# Designing a minibinder for a stress responsive A/B barrel domain

The site on this bacterial stress responsive A/B barrel domain poses a problem of mixed chemistry. It is mostly helical surface, where glycines and alanines leave backbone exposed beside leucines and a proline, with charged residues around them. A binder has to cover the nonpolar surface while accommodating the polar groups.

Target sequence: MIKHVVAFRMDKKLSADEKTDAMNKMKSLLEALPPKIDELEAAEVGINFNPTDAAFDVVLTTTHLSKEALGTYAGHPEHLEVLAYIRSVISERIVVDYEVS

Starting minibinder: NKEAKIIIKEGKKLIKLLKKAIKNNKNAPKAMKKVAKKYLKKMEKLLKALEKKDDPEILKEAKKYFTYLEILYEIFEDYQ

Predicted structure:
Amino acid sequence: MIKHVVAFRMDKKLSADEKTDAMNKMKSLLEALPPKIDELEAAEVGINFNPTDAAFDVVLTTTHLSKEALGTYAGHPEHLEVLAYIRSVISERIVVDYEVS
Amino acid sequence: NKEAKIIIKEGKKLIKLLKKAIKNNKNAPKAMKKVAKKYLKKMEKLLKALEKKDDPEILKEAKKYFTYLEILYEIFEDYQ
């Protein structure tokens, strides 16, 4: 079983209200994906409440049955549509992929 | 018009880059390559249509698929 963890920083050009709206929209779009994508077992989005210098703004955790399923999810049309939106509102993304026994 | 000419020019470059990335990438899943080829085919069709007629709706769709191809290229770069 694979966990795919992605942290995002929101684009600094966004106002505080725009950031809040964008983060909520990101959460809604990402968490709606599991019923649309067979290779995506679960998707959870957390919005950070503690904005420090080291903090990112949003974290996505996805669950996949295999490394192959993760790769198929990455290129899935439903995922690409959501990524097109996310790309317009973020400035940075970092990723950790790990196995869970 | 000027925006349509830019999308056609840059879209053709991006199509070439993604085709090369798909061909050279040993680690990318077959399903991901199949999806990327479908998006490439759609973009080629949109650019050809845009060359024949500068239609605002065709341009809008071509800009959307340009973004999809960029995202796919970035994903293929991660699988190098």

All structures here are computer models, and the binding outcomes are predictions drawn from them, not measurements.

The 80-residue binder meets the target mainly through its second and third helices. Every mutation is in the binder, and each trial is compared with the baseline, the best design up to that point.

## Trial 1: P29F+Y68F

Binder Pro29, in a loop, rests on target Gly71, while Tyr68 in helix 3 lies against target Leu80 and Glu81. The P29F+Y68F variant shows essentially unchanged predicted binding, and the baseline stays. Phe29 shifts to target Lys67 and Leu70, and Phe68 keeps the tyrosine's partners. In this pose, the ring at 68 seems to serve without its hydroxyl.

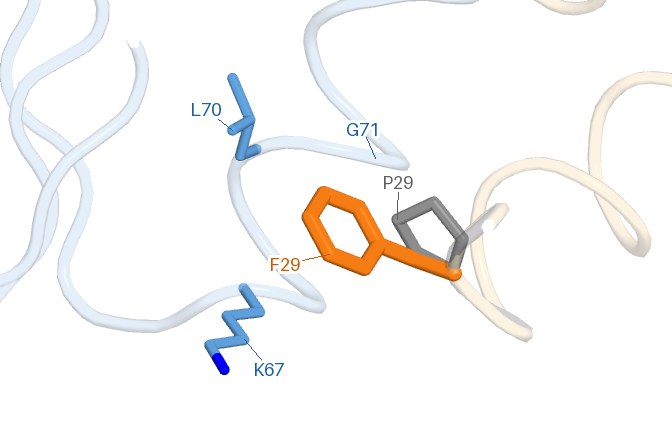
P29F near target Lys67, Leu70 and Gly71, with the old binder overlaid on the new pose; in close-ups the old side chain is gray, the new one orange and the target blue. Each close-up shows one of several predicted models, with close polar atoms joined by dashes; the text goes by what most predictions agree on, which may be fewer bonds.

## Trial 2: T67R+I75L

In binder helix 3, Thr67 contacts target Ala84 and Ile75 contacts target Ala74. For predicted binding, T67R+I75L is inconsequential, and neither mutation is kept. Arg67 only grazes Ala84, while Leu75 still meets Ala74, plausibly because the swap preserves size and nonpolar character.

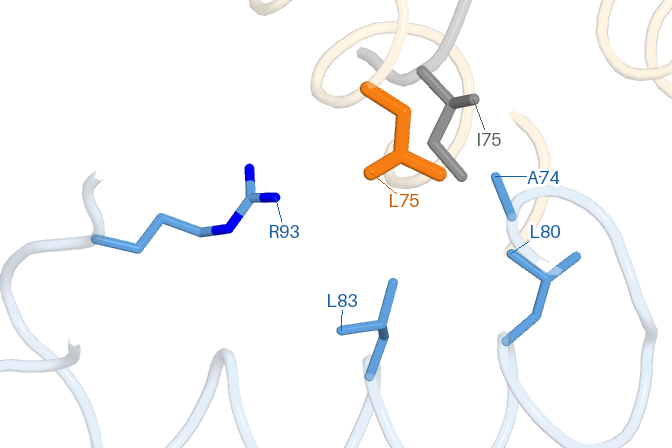
I75L with target Ala74, Leu80, Leu83 and Arg93.

## Trial 3: Y39H

Tyr39, in binder helix 2, lies against target Pro77 and Leu80. The predicted affinity of Y39H is a large improvement over the baseline, which this variant replaces.

His39 keeps the Pro77 contact and hydrogen-bonds to the backbone of target Gly75. Binder Met32, Val35 and Tyr68 gain contacts with target Ala74, Thr72 and Pro77, respectively, although binder Glu70 loses its salt bridge to target Arg87. The smaller ring probably lets the helices settle more closely while satisfying an exposed backbone group.

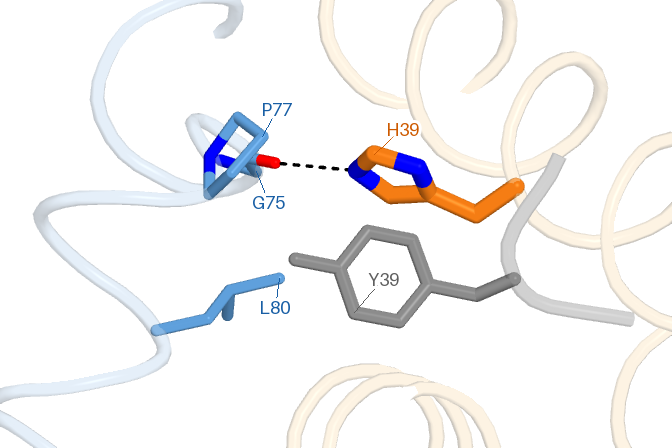
Y39H with target Gly75, Pro77 and Leu80.

## Trial 4: V35Q+I71K

Binder Val35 in helix 2 covers target Thr72 and Gly75, and Ile71 in helix 3 sits among target Leu80, Leu83, Ala84 and Arg87. V35Q+I71K is expected to weaken the complex greatly and is dropped. No reliable pose emerges. Both mutations put polar groups on packing surfaces, and Lys71 would bring positive charge near Arg87, so either could be responsible.

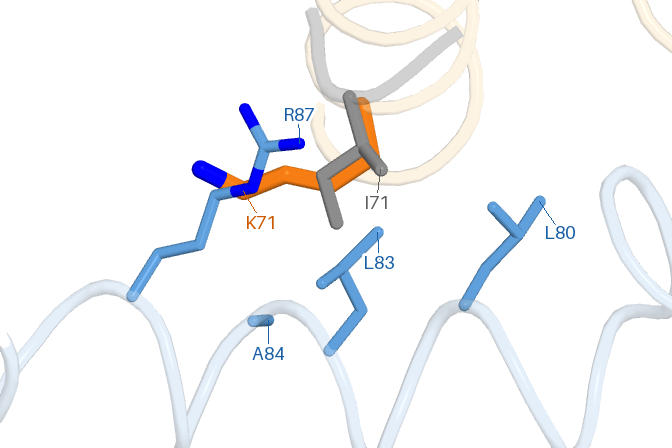
I71K with target Leu80, Leu83, Ala84 and Arg87.

## Trial 5: H39Q+L72V

Binder His39 engages the target's Gly75 backbone and Pro77, and Leu72 in helix 3 touches target Leu80. Modelled engagement of the target wanes sharply with H39Q+L72V, so the baseline holds.

Both new residues contact Leu80, but Gln39 makes neither of the histidine's interactions. Binder Met32 leaves target Ala74, and Tyr68 loses target Pro77 and a hydrogen bond to Glu81. The Glu70 salt bridge returns, suggesting a slide toward the starting arrangement, though the shorter Val72 may share the blame.

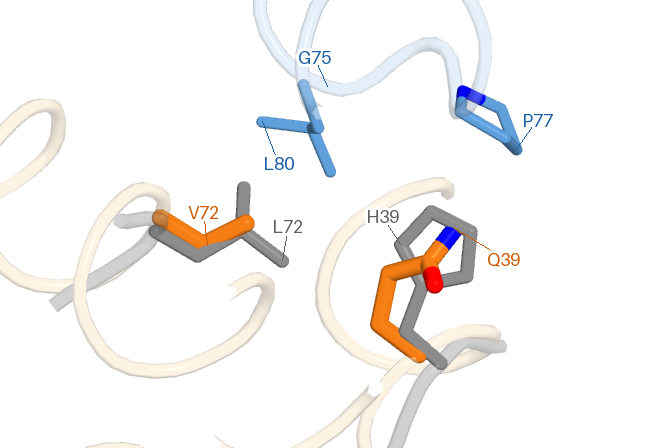
H39Q+L72V with target Gly75, Pro77 and Leu80.

## Trial 6: A31S+K37R

In binder helix 2, Ala31 touches target Glu68, while Lys37 has no lasting target contact. In silico, A31S+K37R should raise affinity, and both mutations enter the baseline.

Ser31 hydrogen-bonds to target Glu68 and to the backbone at Glu68 and Thr72, whereas Arg37 stays off the interface. A small hydroxyl suits these closely spaced polar groups, making serine the likelier contributor, although it is not tested alone.

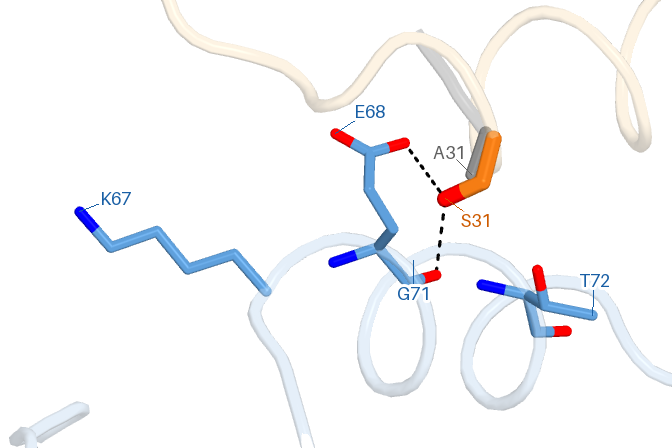
A31S with target Lys67, Glu68, Gly71 and Thr72.

## Trial 7: K64L+E74S

In binder helix 3, Lys64 brushes target Glu81 and Glu74 forms a salt bridge with target Arg87. The K64L+E74S variant shows reduced predicted binding and is set aside. Leu64 remains marginal, and Ser74 offers Arg87 a neutral hydrogen bond. Each mutation removes a charge complementary to its target neighbor, with the lost salt bridge the more evident cost.

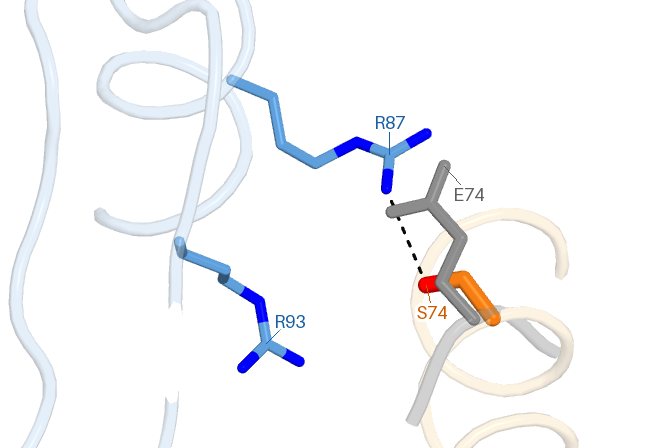
E74S with target Arg87 and Arg93.

## Trial 8: M32N+D78W

Binder Met32 in helix 2 spans target Gly71 and Ala74, while Asp78 in helix 3 pairs with target Arg93. For predicted binding, M32N+D78W is very harmful, and the baseline stands.

Asn32 hydrogen-bonds to the Gly71 backbone but leaves Ala74, and Trp78 trades the salt bridge for contact with target His4. Binder Ser31 also loses its bond to target Thr72, and His39 comes off target Pro77. The new contacts apparently cannot replace the lost packing and charge pairing.

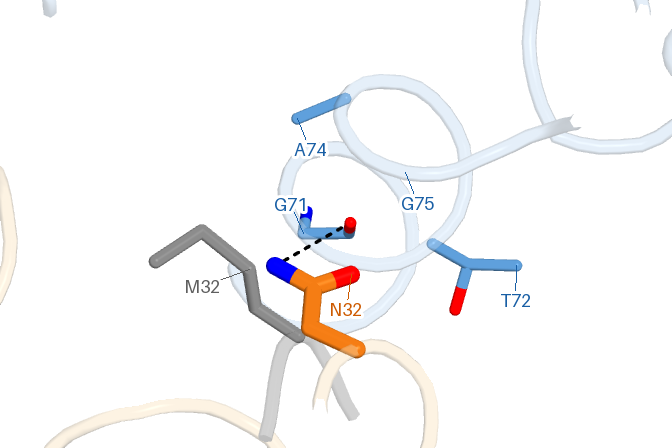
M32N with target Gly71, Thr72, Ala74 and Gly75.

## Trial 9: K16P+M32L

Lys16, in binder helix 1, makes no persistent target contact, and Met32 lies over target Gly71 and Ala74. Computed affinity for K16P+M32L improves on the baseline, and both mutations are carried forward.

Pro16 stays off the target and Leu32 keeps the methionine's partners, so the contacts do not explain the gain. The less flexible leucine may cover this shallow patch at a lower entropic cost. An indirect effect of proline, which usually disrupts helices, cannot be excluded.

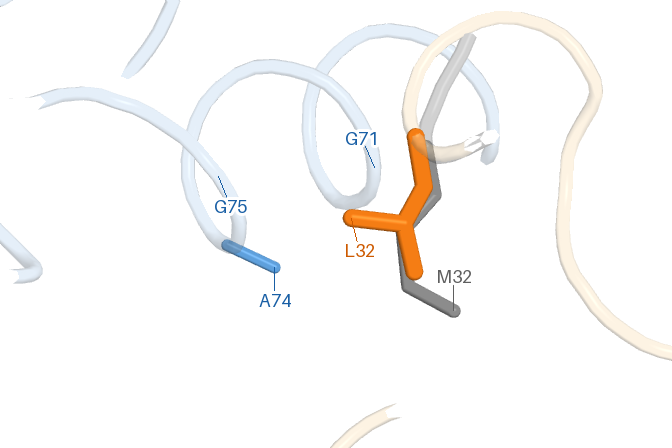
M32L with target Gly71, Ala74 and Gly75.

## Trial 10: S31Y

Binder Ser31 sits against target Glu68 and Thr72, hydrogen-bonding to both. S31Y is expected to weaken the complex severely and is not kept. The model finds no dependable placement for this variant. Tyrosine retains a hydroxyl but carries it at the end of a bulky ring, which probably cannot fit where serine approaches the target backbone.

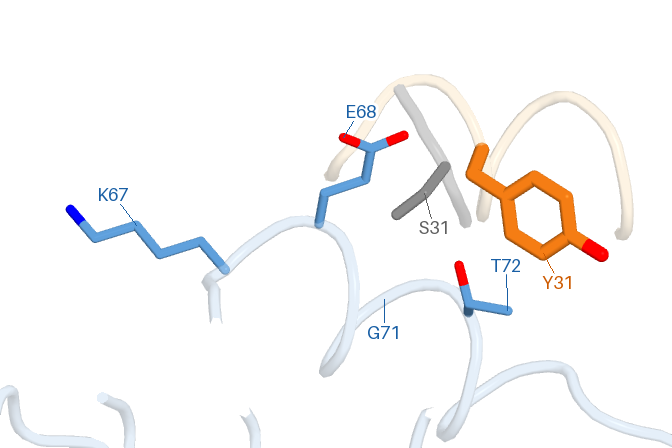
S31Y with target Lys67, Glu68, Gly71 and Thr72.

## Trial 11: I75T+D78S

Binder Ile75 now only skims target Ala74, Leu80 and Leu83, while Asp78 forms its salt bridge with target Arg93. Predicted engagement declines with I75T+D78S, leaving the baseline in place. Neither new residue keeps a stable target contact, though binder Lys64 settles against target Glu81. Losing the charge pair is a likely cost, perhaps compounded by thinner nonpolar cover at 75.

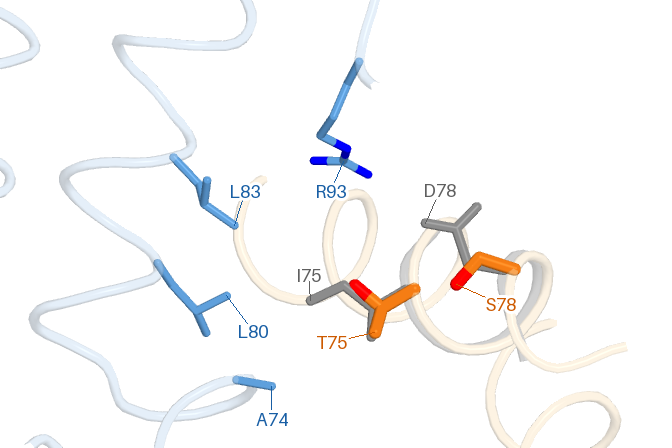
I75T+D78S with target Ala74, Leu80, Leu83 and Arg93.

## Trial 12: S31A+L32T

Binder Ser31 hydrogen-bonds to target Glu68 and Thr72, and its neighbor Leu32 covers target Gly71 and Ala74. In silico, S31A+L32T should lower affinity, so it is discarded.

Ala31 touches Glu68 and Gly71 without hydrogen bonds, and binder Pro29 slips off Gly71. Thr32, like asparagine earlier, bonds to the Gly71 backbone but misses Ala74. This fits a preference for a hydroxyl at 31 and a longer nonpolar group at 32, without separating the two effects.

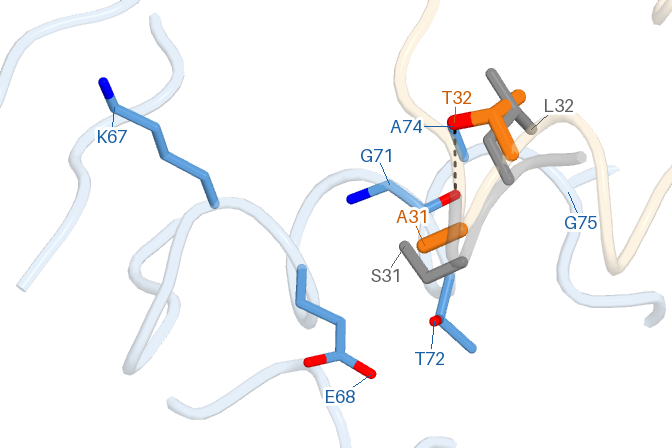
S31A+L32T with target Lys67, Glu68, Gly71, Thr72, Ala74 and Gly75.

## Trial 13: Y68E+L72A

Binder Tyr68 lies across target Pro77, Leu80 and Glu81, hydrogen-bonding to the last, and Leu72 also contacts Leu80. The Y68E+L72A variant shows greatly reduced predicted binding and is dropped. Its pose is too uncertain to read contacts from. The pair would strip nonpolar cover from Leu80 and place a negative charge near Glu81, both plausible penalties.

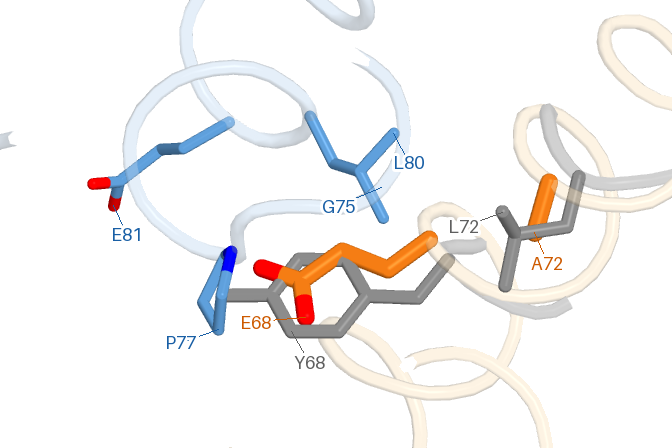
Y68E+L72A with target Gly75, Pro77, Leu80 and Glu81.

## Trial 14: H39Y+I71W

Binder His39 meets target Gly75 and Pro77, while Ile71 nestles among target Leu80, Leu83, Ala84 and Arg87. For predicted binding, H39Y+I71W is strongly detrimental, and the baseline is retained.

Tyr39 also bonds to the Gly75 backbone and contacts Pro77 and Leu80, so that bond alone seems insufficient. Trp71 leaves Leu80 and reaches target Arg93, while binder Val35 loses target Thr72 and Leu72 loses Leu80. The larger rings may prop the helices away from the surface.

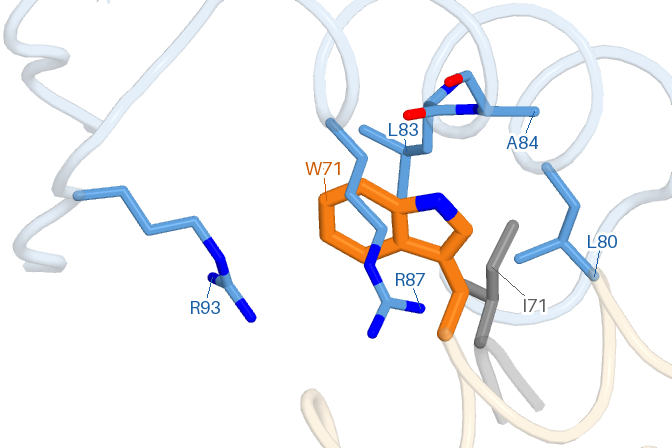
I71W with target Leu80, Leu83, Ala84, Arg87 and Arg93.

## Trial 15: Y68M+I71F

Binder Tyr68 and Ile71 share target Leu80, with the tyrosine extending to Pro77 and Glu81 and the isoleucine to Leu83, Ala84 and Arg87. Computed affinity for Y68M+I71F falls far below the baseline, which stays.

Met68 keeps Pro77 and Leu80 but loses Glu81 entirely. Phe71, like tryptophan, holds the other partners but misses Leu80. Shape appears to matter here beyond hydrophobicity, although neither mutation is isolated.

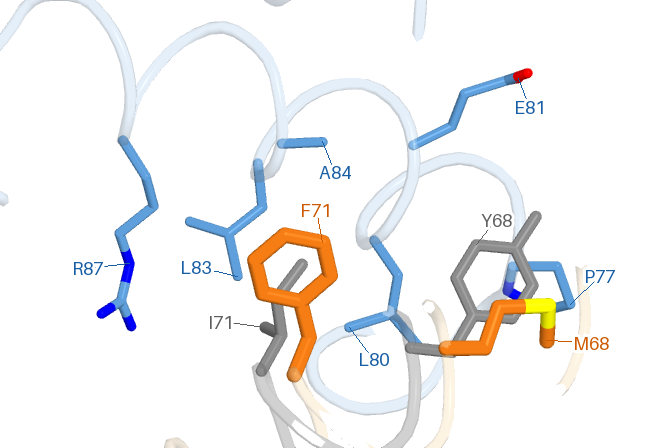
Y68M+I71F with target Pro77, Leu80, Glu81, Leu83, Ala84 and Arg87.

## Trial 16: K42T+Y68N

Lys42, in binder helix 2, has no regular target partner, while Tyr68 covers target Pro77, Leu80 and Glu81. K42T+Y68N is expected to weaken the complex and is not adopted.

Thr42 remains off the interface, and Asn68 reaches only Leu80. Binder His39 picks up Leu80, while Pro29 leaves target Gly71. Asparagine is probably too short to replace the ring's broad coverage.

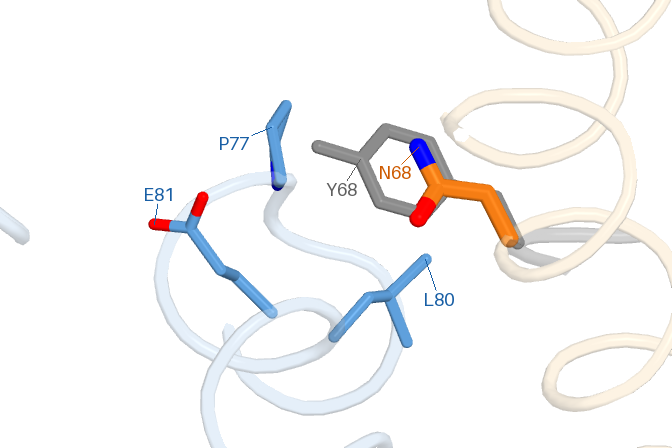
Y68N with target Pro77, Leu80 and Glu81.

## Trial 17: N1S

Asn1, at the binder's amino terminus, makes no sustained target contact. Modelled engagement persists about unchanged with N1S, and the baseline is kept. Ser1 is likewise away from the target. Binder Pro29 loses its contact with target Gly71, which suggests that this contact contributes little.

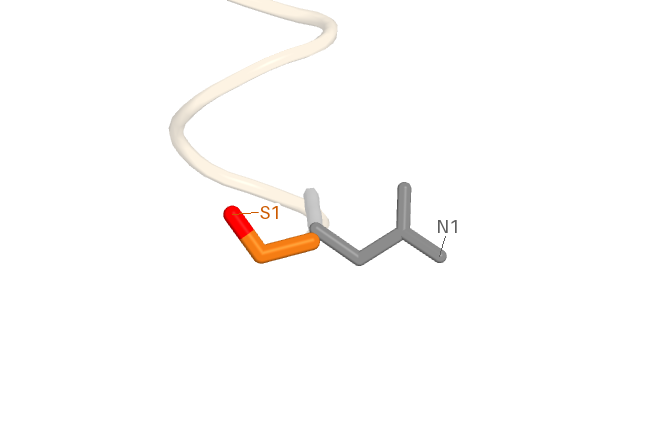
N1S, with no target residue near enough to be drawn.

## The final design

The best design comes from trial 9 and carries K16P+A31S+M32L+K37R+Y39H. It is predicted to bind far better than the start, with a confidently modelled interface.

Final sequence: NKEAKIIIKEGKKLIPLLKKAIKNNKNAPKSLKKVARKHLKKMEKLLKALEKKDDPEILKEAKKYFTYLEILYEIFEDYQ

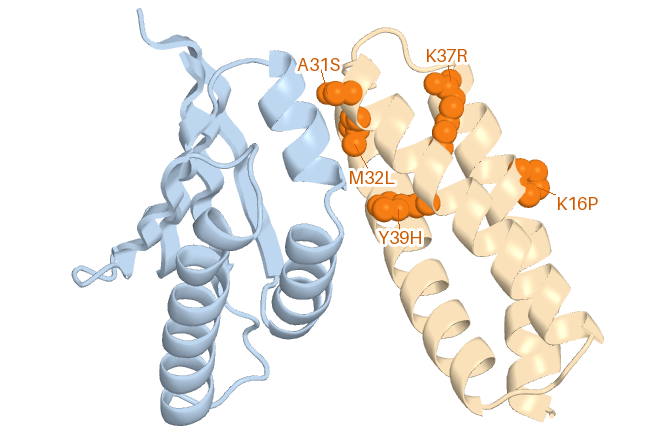
The whole final complex, with the target pale blue, the binder pale orange and side chains that differ from the start as orange spheres.

## What this target wants from a binder

Along binder helix 2, the predictions favor close-fitting side chains. Histidine at 39, beside target Gly75 and Pro77, has the clearest support. Serine at 31 suits target Glu68 and the nearby backbone, while leucine at 32 and valine at 35 cover the target surface from Gly71 to Gly75.

Along helix 3, they favor an aromatic ring at 68, isoleucine at 71 and leucine at 72, together enclosing target Leu80. Acidic residues at 74 and 78 complement target Arg87 and Arg93. Binder positions 1, 29 and 67 appear more tolerant.

The predictions argue against bulk at 31, tyrosine or glutamine at 39, short polar residues at 32, large rings at 71, charges in the nonpolar patch and removal of either salt bridge. Most of these preferences rest on paired mutations, so individual contributions remain inferred.